The target was a bacterial protein annotated as containing a tRNA-binding domain, and the sequence used may be just one domain of it. The binder was a nanobody (VHH) of 123 residues.

Target sequence: MTYAVEVVFEIDRNGYDEAATLVAGDVGGHEFPNSGKEFIEVVNGDASPINVTIITPGLVDGQAIGDRVVVVPATDRTKIGPFPPEKYNNANGMVQFDLSAITSVTLGVFSY

Starting nanobody: QVQLVETGGGLVQAGGSLRLSCAASGSTLSILRVGWFRQAPGKEREFVATIYWNTDVTYYADSVKGRFTISRDNGKNMVYLQMHSLKPEDTAIYYCAARLRDSTRGRLDFDYWGQGTQVTVSS

In silico complex, binder last:
């Protein structure tokens, strides 16, 4: 399984159609190119909460702490960010995140 | 570099239980996830279970849910696979694998692999 590459939608003066931009959660996880201005919106349509795990490729002060786990409550949505590139970008300039479940989960990646 | 050593394989009767251990050494602070995979003769290697090194988040293949439990011991650099209600179709070489934090690999595509341990379930 590979990470699904997400298109970053830039919000401009004309707005954007959120319903047309969200994609289904993928069991393989998601990734996006990150400059530090991006955020994720995760919409959880399921009756159970889910975890979104944002991968931190580097060590924080020489310690293996800093994994960012965000709970998206049942029947709710959460915006997640920012992602400083020096902390969250892998060698390809991508931020990767995993979902603990994908049933009735949609998401999108946006920037200003 | 990460080194992984599996132990605990063996012969067990159907319906029995077995616990596999994976000892990690080397650059263990770089580990994001540890997983168990298995390969039966003539089949492709298949995912079994994974656990994050620093959190309690787990993920299981459907074929083992409710029967297998993955766990970790933070102080010993150990990951375990507790197997219950074993079936002949669980017979395989079981591999421990580690995915690094800075890897660009896919979610279930791992960077370092152990040598494997044989599990044989007799009827």

The site combined strand residues of the target (N51, T53, V69, Q96, D98, L99) with neighboring loops, including M1 to Y3, V27 to G29 and much of the stretch from I55 to D67. Numbering is sequential along each chain and follows no antibody scheme. Every structure and outcome here was a computed prediction, and none was measured in a laboratory. Each variant was compared with the template, the best design up to that point.

## Variant 1: L29F

L29F put an aromatic ring in place of a CDR1 leucine, whose contacts were unknown because the starting nanobody could not be placed reliably on the target. The variant scored about level with the template and was not kept. Its placement was also uncertain.

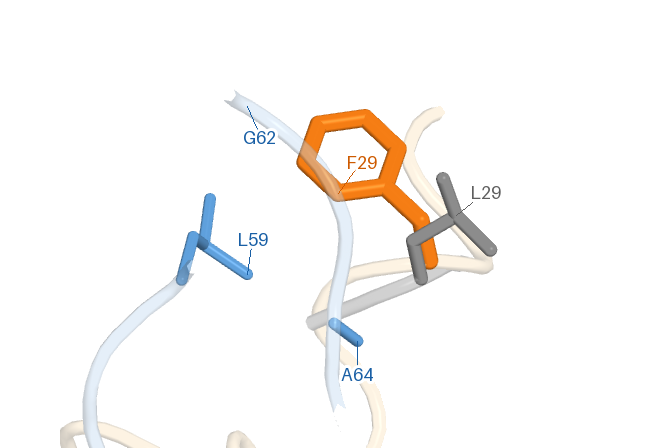
L29F is shown with target L59, G62 and A64, with the old side chain gray, the new one orange and target residues blue, as in the other close-ups. Throughout, dashed lines are the polar contacts of just the one model drawn; the text follows the consensus of the predictions, so the two can differ.

## Variant 2: S103Q

S103Q lengthened a polar CDR3 side chain that had no established partner. It scored below the template. No dependable binding mode emerged, so contacts could not explain the drop.

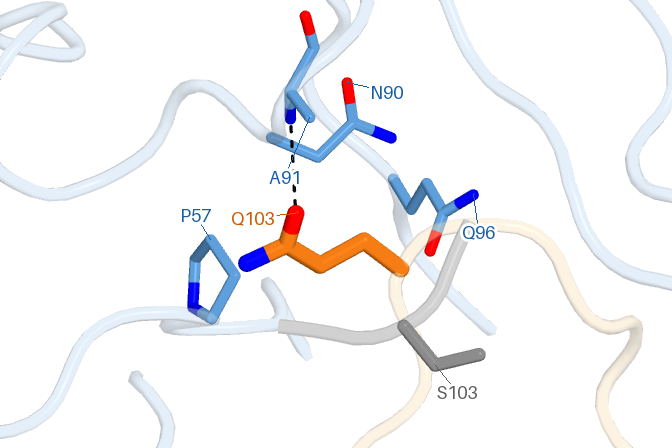
S103Q is shown with target P57, N90, A91 and Q96.

## Variant 3: R105P + R107L

Two CDR3 arginines, their contacts undefined, became proline and leucine. The pair scored below the template and left the complex unresolved. Lost charge or a constrained backbone may have mattered, but the effects could not be separated.

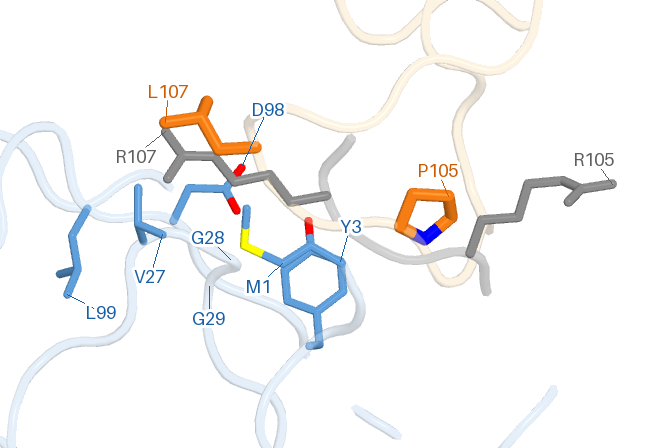
R105P + R107L is shown with target residues including Y3, V27, G28 and D98.

## Variant 4: L29M + R101E + R107A

These mutations put methionine in CDR1, reversed one CDR3 charge and removed another, all at positions without known partners. The result was a score below the template's. Placement stayed unreliable, though a second setback after removing arginines suggested that some were useful.

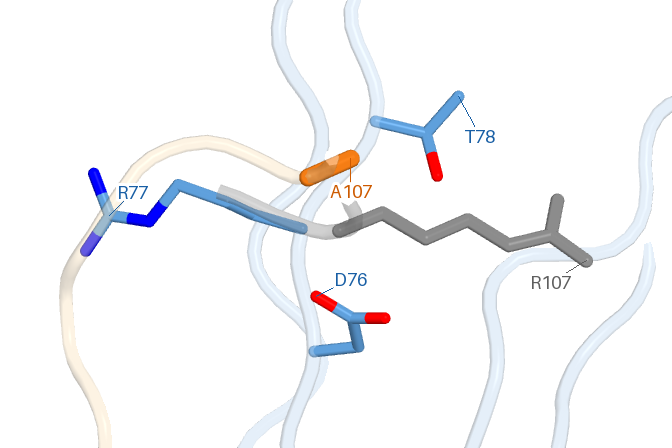
R107A is shown with target D76, R77 and T78, with the old binder laid onto the new pose.

## Variant 5: G106L

G106L replaced a flexible CDR3 glycine, also without assignable contacts, with a bulky leucine. This variant scored below the template. Leucine may have restricted the loop, but there was no trustworthy structure against which to check that idea.

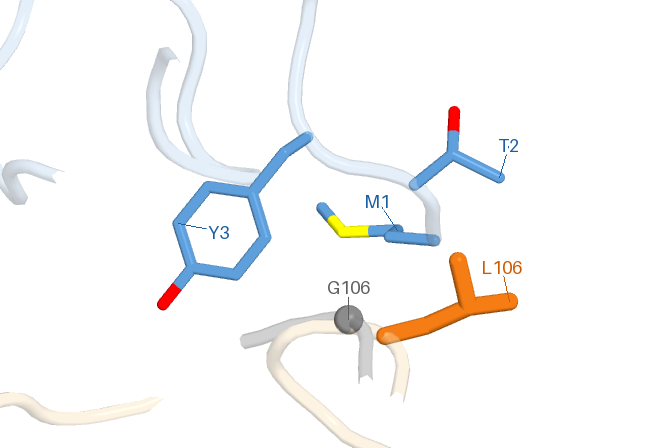
G106L is shown with target M1, T2 and Y3.

## Variant 6: Y52F + V57P

In CDR2, where contacts were likewise undefined, Y52F removed a hydroxyl and V57P constrained the backbone. The variant scored above the template and replaced it.

The nanobody now had a credible predicted position. Its F52 lay against target T53, I55 and D98, and its P57 against target N51 and V69. Both side chains plausibly suited the small nonpolar surfaces along these strands, and proline may have steadied the loop. This comparison alone could not divide the credit.

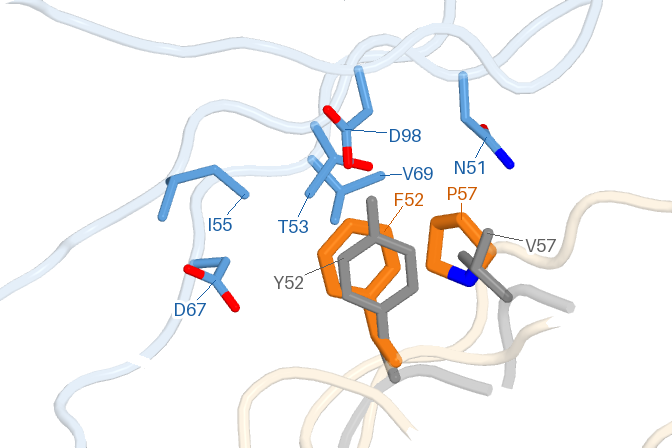
Y52F + V57P is shown with target N51, T53, I55, D67, V69 and D98.

## Variant 7: D102G

D102G removed an acidic CDR3 side chain that only grazed target P57. It scored above the template and was carried forward. The binder's G102 formed a main-chain hydrogen bond with the backbone of target P57, suggesting that glycine let the loop approach more closely.

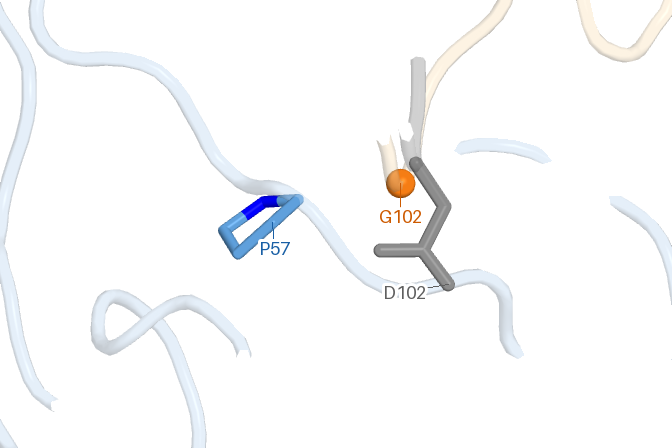
D102G is shown with target P57.

## Variant 8: T55V

The binder's T55, in CDR2, rested on target V69, and T55V exchanged its hydroxyl for a methyl group. Scoring above the template, this variant took its place. Valine kept the contact with target V69 and added one with D67. A nonpolar group of nearly the same shape probably matched that surface better.

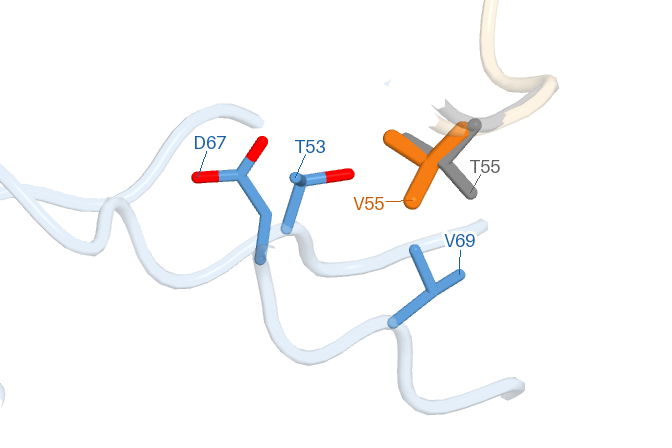
T55V is shown with target T53, D67 and V69.

## Variant 9: Y59G

Y59G deleted a CDR2 ring that leaned on target V27 and S100. The variant scored far below the template and could no longer be positioned reliably. In this template, the ring apparently helped hold the nanobody in place.

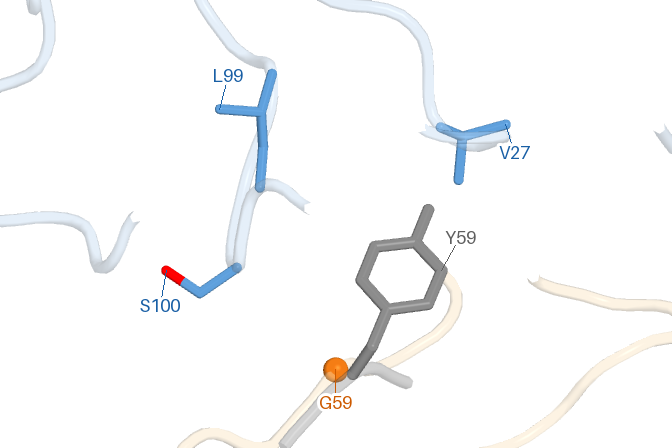
Y59G is shown with target V27, L99 and S100.

## Variant 10: F52Y

F52Y restored the hydroxyl to the CDR2 ring that touched target T53, I55 and D98. That single change scored far below the template.

Tyrosine still met target T53 and I55 and now hydrogen-bonded to D98, while the binder's T104 lost a backbone hydrogen bond to target Q96. The new bond may not have repaid the cost of taking a hydroxyl out of water. The reversal isolated a benefit of phenylalanine, leaving the separate value of V57P unknown.

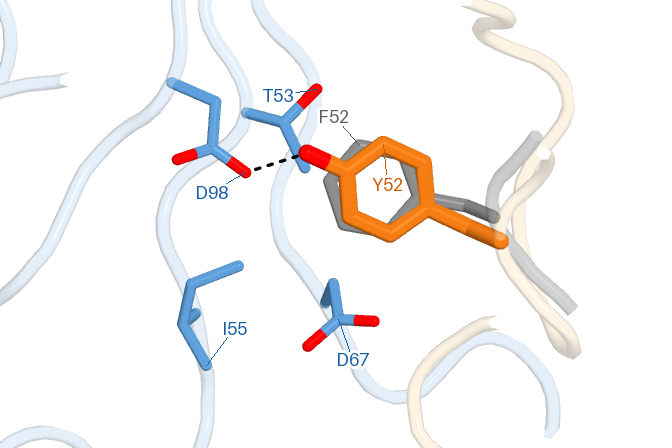
F52Y is shown with target T53, I55, D67 and D98.

## Variant 11: R33T + Y59G + R105Y

All three CDRs changed together. In CDR1, R33 had a hydrogen bond to target Y3 and a salt bridge with D98. In CDR2, Y59 lay on target V27 and S100, and in CDR3, R105 brushed target Y3 and Q96. The combination scored above the template, and all three mutations were kept.

The binder's T33 had no stable contact, G59 only skimmed target S100, and Y105 made a backbone-to-backbone hydrogen bond with target Y3. Its R99 took over the bonds to target Y3 and D98, and its R107 gained a main-chain bond with target G28. Meanwhile, binder F52 lost touch with target I55, and binder T104 with target N90 and Q96.

Stronger predicted anchoring through CDR3 may explain why Y59G was now tolerated, but no single mutation could be credited.

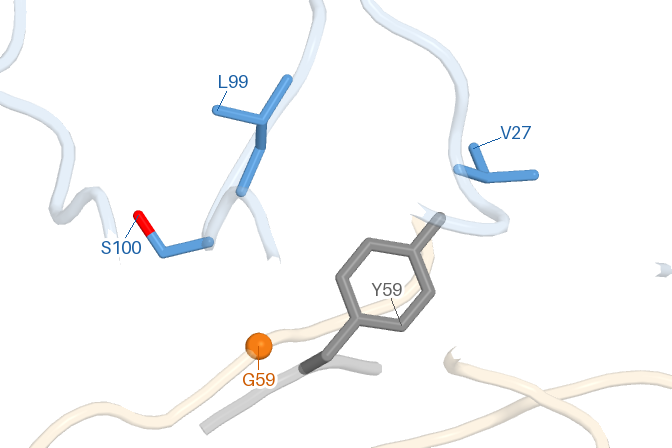
Y59G is shown with target V27, L99 and S100.

## Variant 12: R107M

R107M replaced a CDR3 arginine that hydrogen-bonded to the backbone of target V27 and L99, shared a main-chain bond with G28, and lay against G28 and D98. It scored far below the template.

Methionine preserved the packing and the main-chain bond but lost the bonds to target V27 and L99. The binder's Y105 also lost its bond to target Y3. New contacts from binder F52 to target I55 and binder D109 to target M1 did not compensate. Arginine's hydrogen-bonding tip was probably the important missing piece.

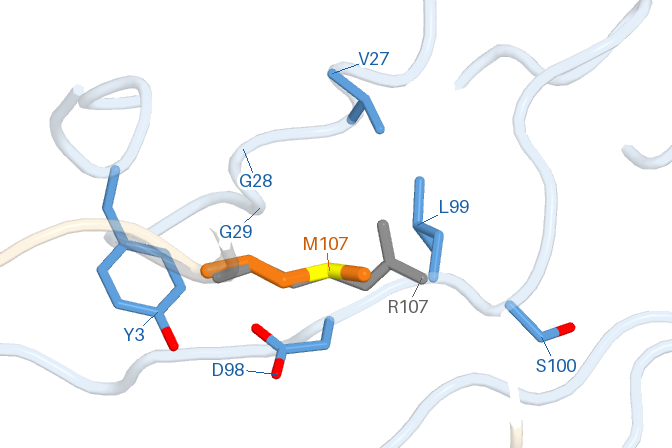
R107M is shown with target residues including V27, G28, D98 and L99.

## Variant 13: F52Y

F52Y was made in the rearranged interface, where the CDR2 ring contacted target T53 and D98. Its score fell far below the template's. Tyrosine retained both contacts and added a hydrogen bond to target D98, so lost contacts did not explain the result. The hydroxyl may have been costly to bury beside an aspartate already paired with a binder arginine, as it was in both templates tested.

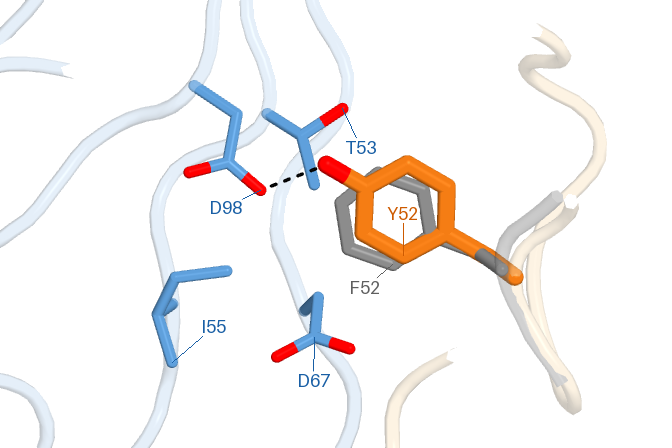
F52Y is shown with target T53, I55, D67 and D98.

## Variant 14: V55E + R99M + R107H

These mutations altered the CDR2 valine resting on target D67 and V69, along with two CDR3 arginines: R99, bonded to target Y3 and D98, and R107, bonded to the target backbone at V27, G28 and L99. Together they scored far below the template.

No reliable binding mode remained. Glutamate could have been repelled by target D67, methionine could not form a salt bridge, and histidine lacked arginine's reach. Any of these might have contributed.

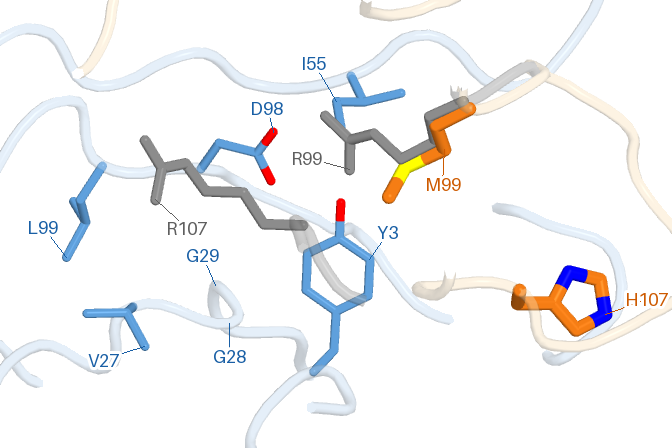
R99M + R107H is shown with target residues including Y3, V27, D98 and L99, with the variant laid onto the template's pose.

## Variant 15: V55L + G102V

Bulk was added at the binder's V55, which sat against target D67 and V69, and at G102, by now only in glancing contact with target P57. The variant scored far below the template, and its placement became uncertain. Leucine may have crowded the CDR2 contact, or valine may have blocked a CDR3 conformation open to glycine.

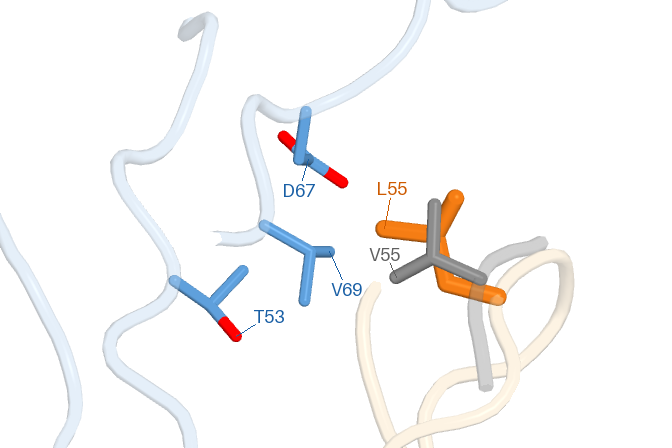
V55L is shown with target T53, D67 and V69, with the variant laid onto the template's pose.

## Variant 16: Y105S

Y105S shrank a CDR3 residue whose main chain bonded to that of target Y3. It scored above the template and was adopted. Serine kept the same bond, leaving the gain unexplained by contacts. A small polar side chain may have suited a position that engaged the target only through its backbone.

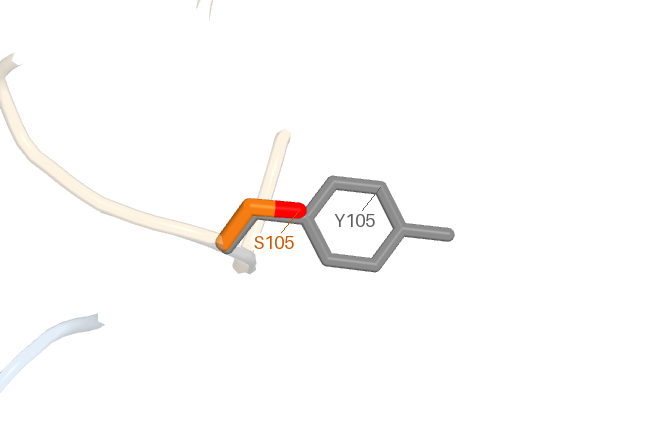
Y105S is shown, with no target residue close enough to be drawn.

## Variant 17: R107Y

R107Y substituted an aromatic ring for the CDR3 arginine that bridged the target backbone at V27 and L99 and contacted G28 and D98. This scored far below the template.

Tyrosine held the main-chain bond to target G28 and the packing against G28 and D98, and binder F52 regained target I55. As with methionine, however, the bonds to target V27 and L99 vanished, reinforcing the inference that filling the space was not enough.

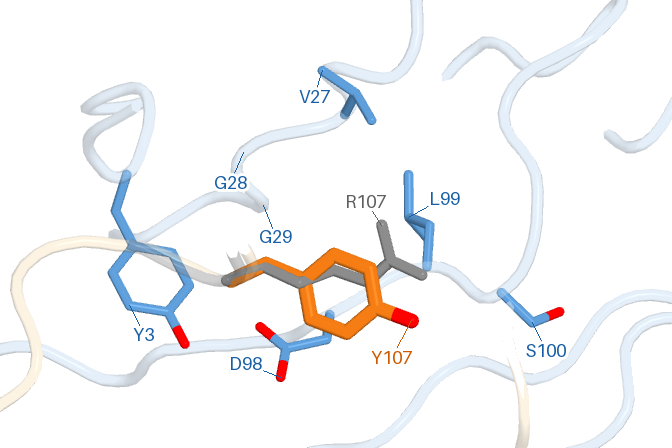
R107Y is shown with target residues including V27, G28, D98 and L99.

## Variant 18: S105L

S105L put a hydrophobic side chain on the CDR3 residue paired with the backbone of target Y3. The variant scored far below the template. That bond survived, so contacts again offered no explanation. Serine had now outscored both tyrosine and leucine, perhaps because larger, less polar groups found nothing to bury themselves against.

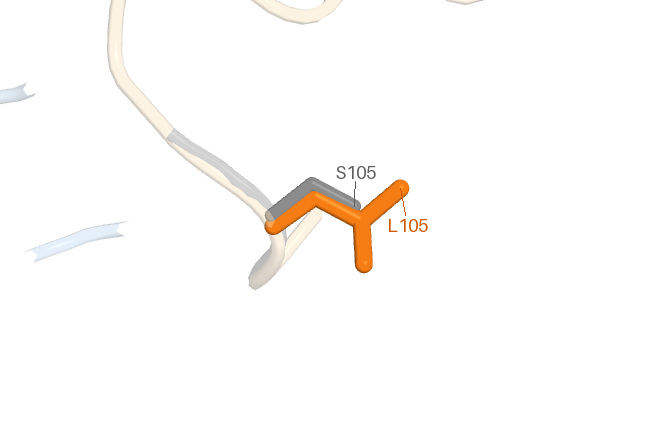
S105L is shown, with no target residue close enough to be drawn.

## The resulting design

Variant 16 was the best overall. It carried R33T + Y52F + T55V + V57P + Y59G + D102G + R105S, scored far above the starting nanobody and had a confidently predicted interface.

Final sequence: QVQLVETGGGLVQAGGSLRLSCAASGSTLSILTVGWFRQAPGKEREFVATIFWNVDPTGYADSVKGRFTISRDNGKNMVYLQMHSLKPEDTAIYYCAARLRGSTSGRLDFDYWGQGTQVTVSS

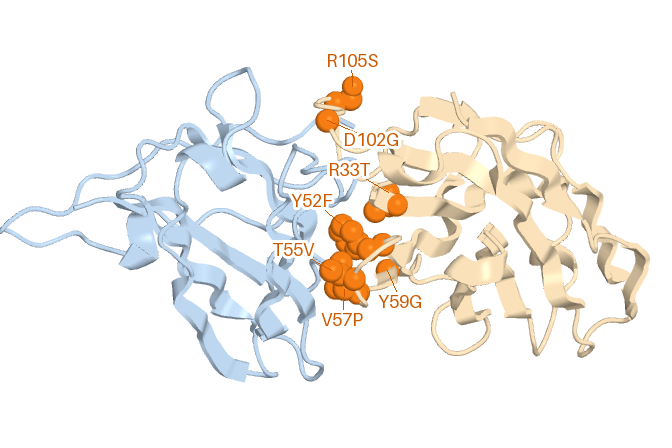
The whole final complex is shown with the target pale blue, the binder pale orange and side chains that differ from the start as orange spheres.

## What the predictions favored

The predictions favored a CDR3 anchored by three arginines. R99 engaged target Y3 and D98. R101 formed a salt bridge with target D67, bonded to the backbone of T56 and lay against P57 and A64. R107 linked the target backbone at V27, G28 and L99, and was the only one of the three tested by single mutations.

Compact nonpolar contacts accompanied them: binder F52 on target T53 and D98, binder V55 on target V69, and binder P57 on target N51 and V69. The binder's L32 and L108, never varied, covered target I55 and V27 respectively. Small residues were favored in CDR3 at 102 (glycine) and 105 (serine).

The predictions argued against tyrosine at binder position 52, hydrophobic bulk at 105, and trading R107's hydrogen bonds for packing alone. Charge or extra bulk at 55 looked unfavorable, though only in combined mutations. Removing Y59 was tolerated only alongside the changes that shifted anchoring toward CDR3.